# An antibody Fv against the FlbD response regulatory domain

How does an antibody grip a surface made of small nonpolar side chains with charges scattered among them? This site on the response regulatory domain of FlbD, a Caulobacter vibrioides transcriptional regulator, combines alanine-rich helices with strands and several acidic groups. A binder must cover the hydrocarbon without stranding the charges.

Target: RLLVVGKLNGQLSVAVKMAMNAGAKVSHVETTEQATNALRAGQGADLLMVDYVLDIAGLIAANEAERMRVPVVACGVDADPMRAANAIKAGAKEFIPLPPDAELIAAVLAAVT

Starting Fv: VH: QVQLQESGPGLVKPSETLSLTCTVSGGSVVYARSSWIRQPPGKGLEWIGYIYLLVITSYNPSLKSRVTISVDTSKKQFSLKLSSVTAADTAVYYCARLPLFLLGLGFGIWGQGTMVTVSS VL: QSALTQPASVSGSPGQSITISCTGTSSDVEGLDGVSWYQQHPGKAPKFMIYDVSRRASGVSNRFSGSKSGNTASLTISGLQAEDEADYYCSSELKKDRWAFGGGTKLTVL

All structures here are predictions, and every binding outcome is computed from them, not measured. Numbering is sequential along each chain. Binder residues are marked VH or VL, and unmarked residues are the target's.

## Edges of the contact patch

The first design is VH I56P + L103F. VH Ile56 rests on Ala85 and Ile88, and VH Leu103 on Ala111. For predicted binding, the pair is strongly detrimental. No reliable complex emerges. Proline may distort CDR-H2, or the ring may crowd the helix.

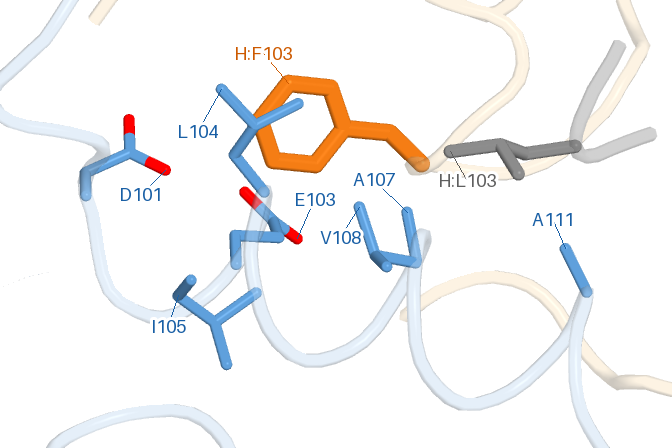
VH L103F overlaid on the earlier pose near Ala107, Val108 and Ala111, with the old side chain gray, the new one orange and target residues blue. Here and below, any dashes link polar atoms that lie close in one sampled model; some don't hold up in repeat predictions, and the text doesn't count them.

VH R33G + I56T changes position 56 again, along with VH Arg33, which hydrogen-bonds to the Lys93 backbone and forms a salt bridge with Glu94. In prediction, this design badly underperforms the incumbent. Its placement is uncertain, but glycine cannot pair with a charge, and threonine offers less hydrocarbon to the helix.

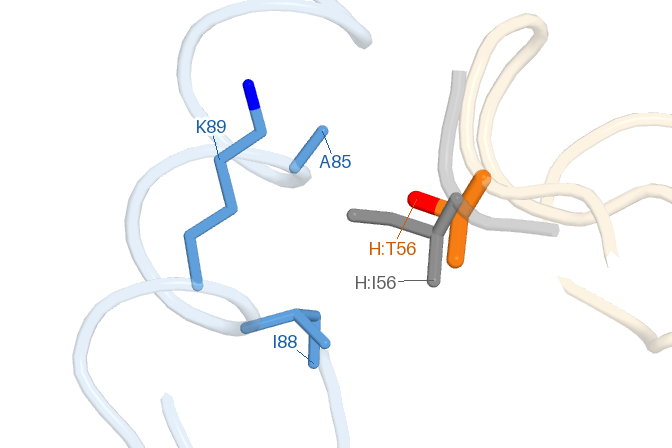
VH I56T beside Ala85, Ile88 and Lys89.

Next is VH Y31L + VL R55L. VH Tyr31 lies against Phe95 and Pro97 and hydrogen-bonds to the Ala79 backbone, while VL Arg55 only grazes Ala110. Computed call: far worse. The Fv finds no convincing position. Losing the tyrosine seems the likelier cause, since it makes the more substantial contact.

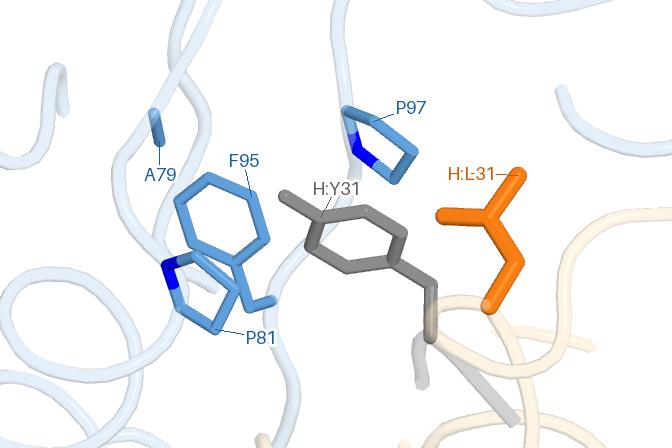
VH Y31L overlaid on the earlier pose near Ala79, Phe95 and Pro97.

## CDR-H3 and the C-terminal helix

In VH L54T + L100P, the outgoing VH Leu54 touches Pro81, and VH Leu100 touches Glu94 and Leu104. The pair is predicted to enhance binding and becomes the incumbent. VH Thr54 keeps Pro81, while VH Pro100 meets Glu103, Leu104 and Ala107. Elsewhere, VH Leu53 gains Phe95, VH Leu102 gains Ala107 and VH Leu103 gains Ala106. Proline may set the loop closer along the helix, though neither substitution is tested alone.

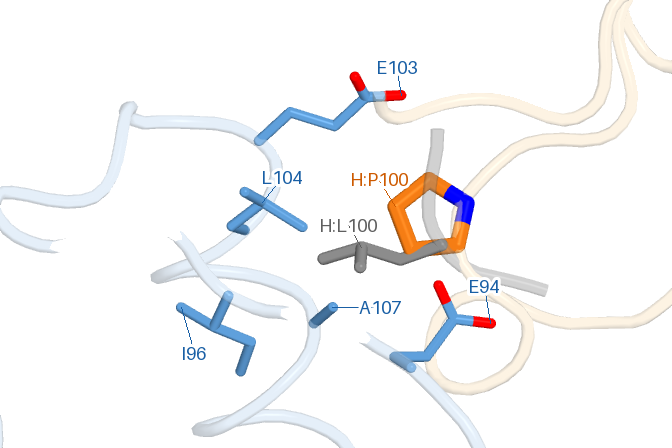
VH L100P among Glu94, Glu103, Leu104 and Ala107.

VH R33H + L102F replaces the Glu94 salt-bridge partner and a leucine now nestled among Leu47, Val73, Ala107 and Ala111. Its modelled affinity appears lower than the incumbent's. VH His33 scarcely reaches Glu94, VH Phe102 misses Ala107, and VH Leu53 loses Ile88 and Phe95. A shorter, mostly neutral histidine is probably a poor stand-in for arginine.

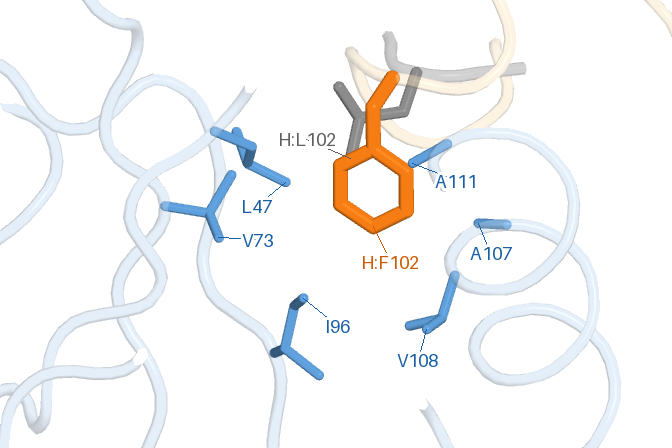
VH L102F near Leu47, Val73, Ala107 and Ala111.

## CDR-H2 and the helix from Pro81

VH L53D + T54N alters neighbors. VH Leu53 covers Ala84, Ala85, Ile88 and Phe95, and VH Thr54 sits on Pro81. As far as computed binding goes, the change is very harmful, leaving no trustworthy pose. Burying a carboxylate in this nonpolar patch would probably cost water contacts that nothing repays.

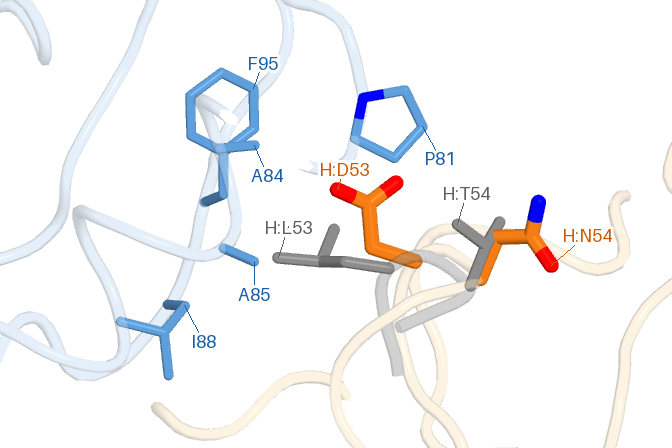
VH L53D + T54N overlaid on the earlier pose near Pro81, Ala84, Ala85, Ile88 and Phe95.

VH L53G + F101T changes the same leucine, plus VH Phe101, which leans on Lys93 and Glu94 and makes a backbone hydrogen bond to Glu94. Its predicted standing is far below the incumbent's. The complex cannot be modelled with confidence. Glycine would leave the leucine's patch uncovered, although the threonine may contribute too.

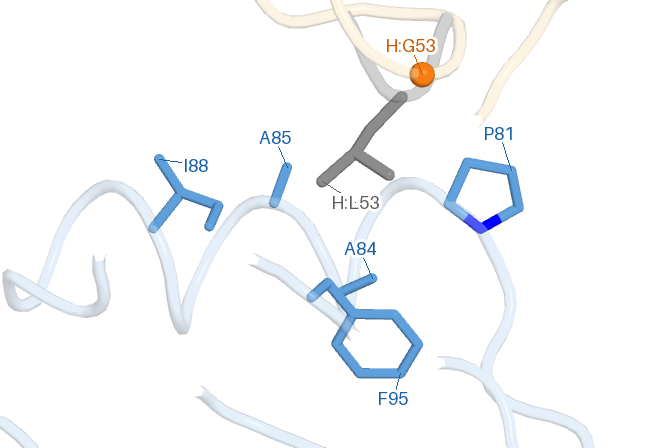
VH L53G overlaid on the earlier pose near Ala84, Ala85, Ile88 and Phe95.

## The strand around Phe95 and its acidic neighbors

VH Y31N + R97K exchanges the ring on Phe95 and Pro97 and an arginine salt-bridged to Glu103. Predicted call: much worse. VH Asn31 retains only Pro97, and VH Lys97 hardly meets Glu103. VH Ile56 picks up Lys89, while VH Leu103 loses Ala106. Asparagine seems too small to span both rings, and lysine's charge alone does not appear to reproduce arginine's reach and geometry.

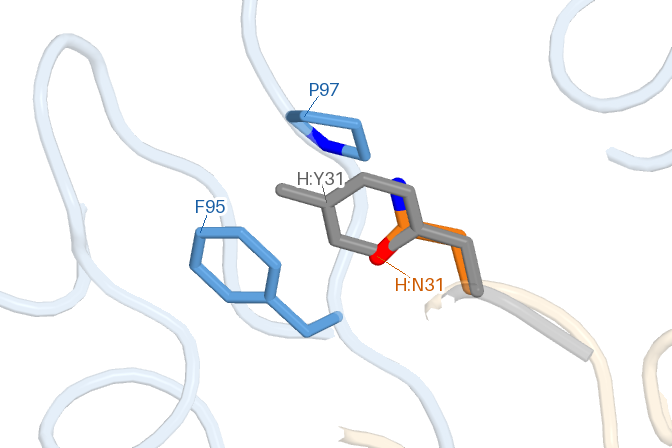
VH Y31N beside Phe95 and Pro97.

VH Y52F + F101N follows. VH Tyr52 contacts Ile88 and hydrogen-bonds to Glu94 and the Phe95 backbone, while VH Phe101 lies along Lys93 and Glu94. The pair sharply reduces expected binding. VH Phe52 keeps Ile88 but neither hydrogen bond, VH Asn101 keeps only the backbone bond, and VH Leu53 slips off Ile88 and Phe95. The missing hydroxyl is a plausible cause, as it ties CDR-H2 to the strand.

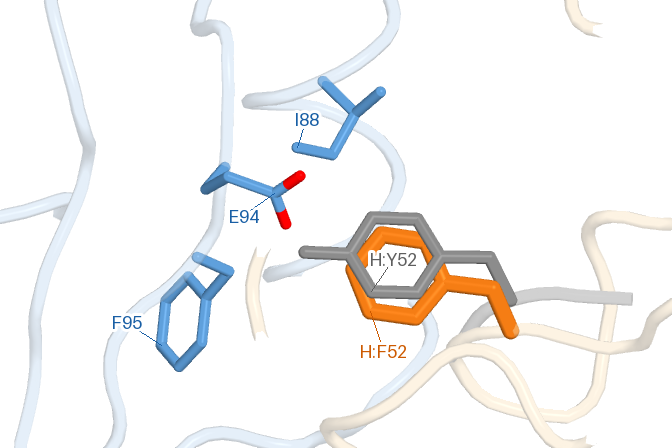
VH Y52F near Ile88, Glu94 and Phe95.

VH P99L + F101R replaces a proline that just brushes Glu103 and, again, the phenylalanine on Lys93 and Glu94. Its computed affinity seems higher, making it the incumbent. VH Leu99 remains marginal, VH Arg101 holds only the backbone bond to Glu94, and VH Leu103 loses Ala106. These contacts do not explain the gain. They do suggest that the ring at VH 101 is dispensable, which shifts suspicion toward VH L53G and VH Y52F in the earlier pairs.

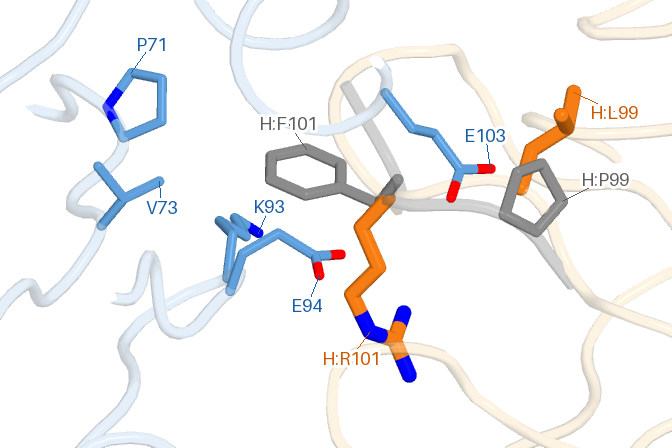
VH P99L + F101R with Lys93, Glu94 and Glu103.

VH Y31M + P100E revisits the tyrosine on Phe95 and Pro97, and the proline that now touches Glu94, Glu103, Leu104 and Ala107. For modelled binding, the pair is severely detrimental. VH Met31 keeps only Phe95, and VH Glu100 leaves the helix and sits against Glu94. VH Arg97 loses its salt bridge, and VH Arg33 its bond to Lys93. Repulsion between the glutamates probably unsettles the surrounding polar network.

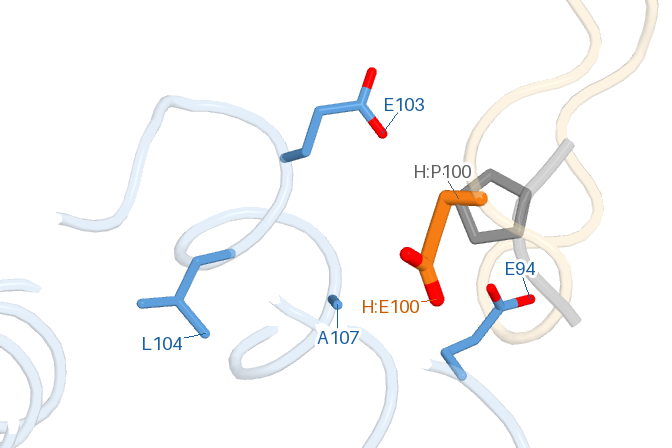
VH P100E among Glu94, Glu103, Leu104 and Ala107.

VH Y52K + L103D takes the tyrosine engaging Ile88, Glu94 and Phe95, and a leucine now on Ala107. In prediction, it falls far short of the incumbent, with no dependable docking. Lysine is unlikely to copy both ring and hydroxyl, and aspartate brings negative charge toward an already acidic helix.

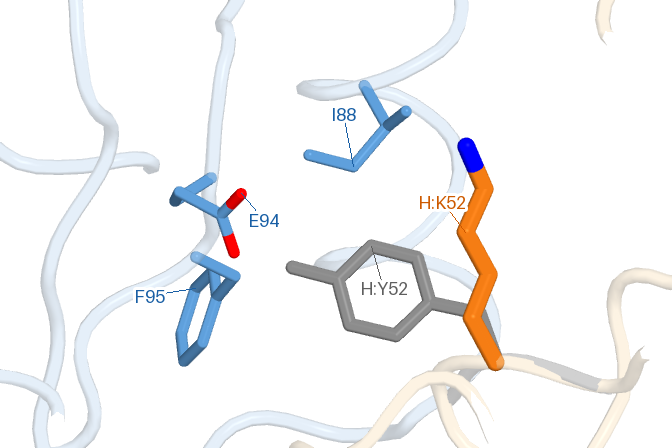
VH Y52K overlaid on the earlier pose near Ile88, Glu94 and Phe95.

## The helical faces at Ala85 and Ala107

In VH I56M + L103R, the old isoleucine contacts Ala85 and Ile88, and the old leucine Ala107. Computed call: better, so this becomes the incumbent. VH Met56 keeps both contacts and extends to Lys89, VH Arg103 still lies on Ala107, and VH Val55 gains Pro81. Long, flexible side chains may follow these shallow surfaces well, though the credit cannot be divided.

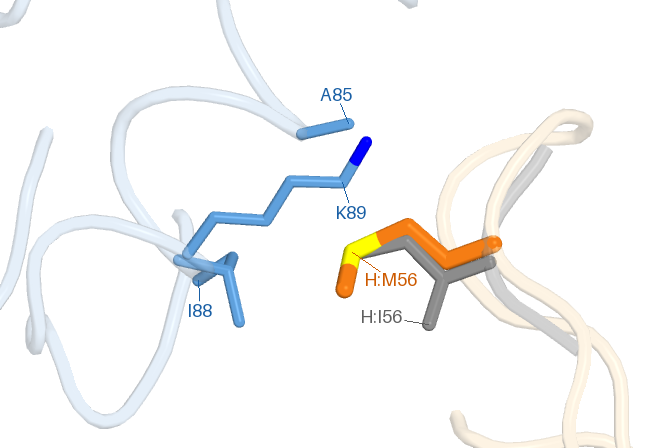
VH I56M beside Ala85, Ile88 and Lys89.

VH S28A + L53F changes a serine at the fringe of Asp101 and the leucine now on Ala84, Ala85 and Phe95. Predicted binding is greatly reduced, and no credible pose results. Given the aspartate and glycine designs, VH 53 probably needs a particular size as well as nonpolarity, and phenylalanine may be too bulky.

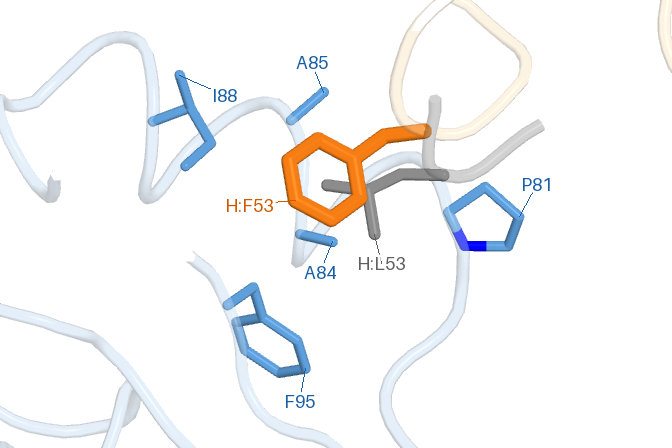
VH L53F overlaid on the earlier pose near Ala84, Ala85, Ile88 and Phe95.

## What this target wants

The best design carries VH L54T + I56M + P99L + L100P + F101R + L103R. It has a confidently modelled interface and is predicted to bind far better than the start.

Final Fv: VH: QVQLQESGPGLVKPSETLSLTCTVSGGSVVYARSSWIRQPPGKGLEWIGYIYLTVMTSYNPSLKSRVTISVDTSKKQFSLKLSSVTAADTAVYYCARLLPRLRGLGFGIWGQGTMVTVSS VL: QSALTQPASVSGSPGQSITISCTGTSSDVEGLDGVSWYQQHPGKAPKFMIYDVSRRASGVSNRFSGSKSGNTASLTISGLQAEDEADYYCSSELKKDRWAFGGGTKLTVL

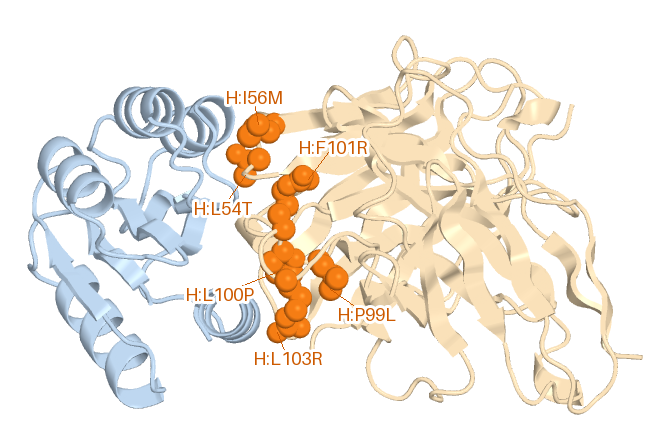
The final complex, with the target pale blue, the binder pale orange and side chains that differ from the start as orange spheres.

With the caution that every substitution comes paired, the predictions favor a VH-led interface centered on the strand. VH Tyr31 spans Phe95 and Pro97, VH Tyr52 hydrogen-bonds to Glu94 and Phe95, and arginines at VH 33 and 97 pair with Glu94 and Glu103. VH 101 binds Glu94 through its backbone and accepts arginine.

On either side, they favor well-fitted aliphatic groups: VH Leu53, Val55 and Met56 along the helix from Pro81 to Lys89, VH Pro100 against Leu104 and Ala107, and VH Leu102 among Leu47, Val73, Ala107 and Val108. Threonine suits VH 54, and arginine VH 103.

They disfavor acidic side chains at VH 53, 100 and 103, a much smaller or larger residue at VH 53, proline or threonine at VH 56, and replacing the anchoring tyrosines or arginines, even with close relatives.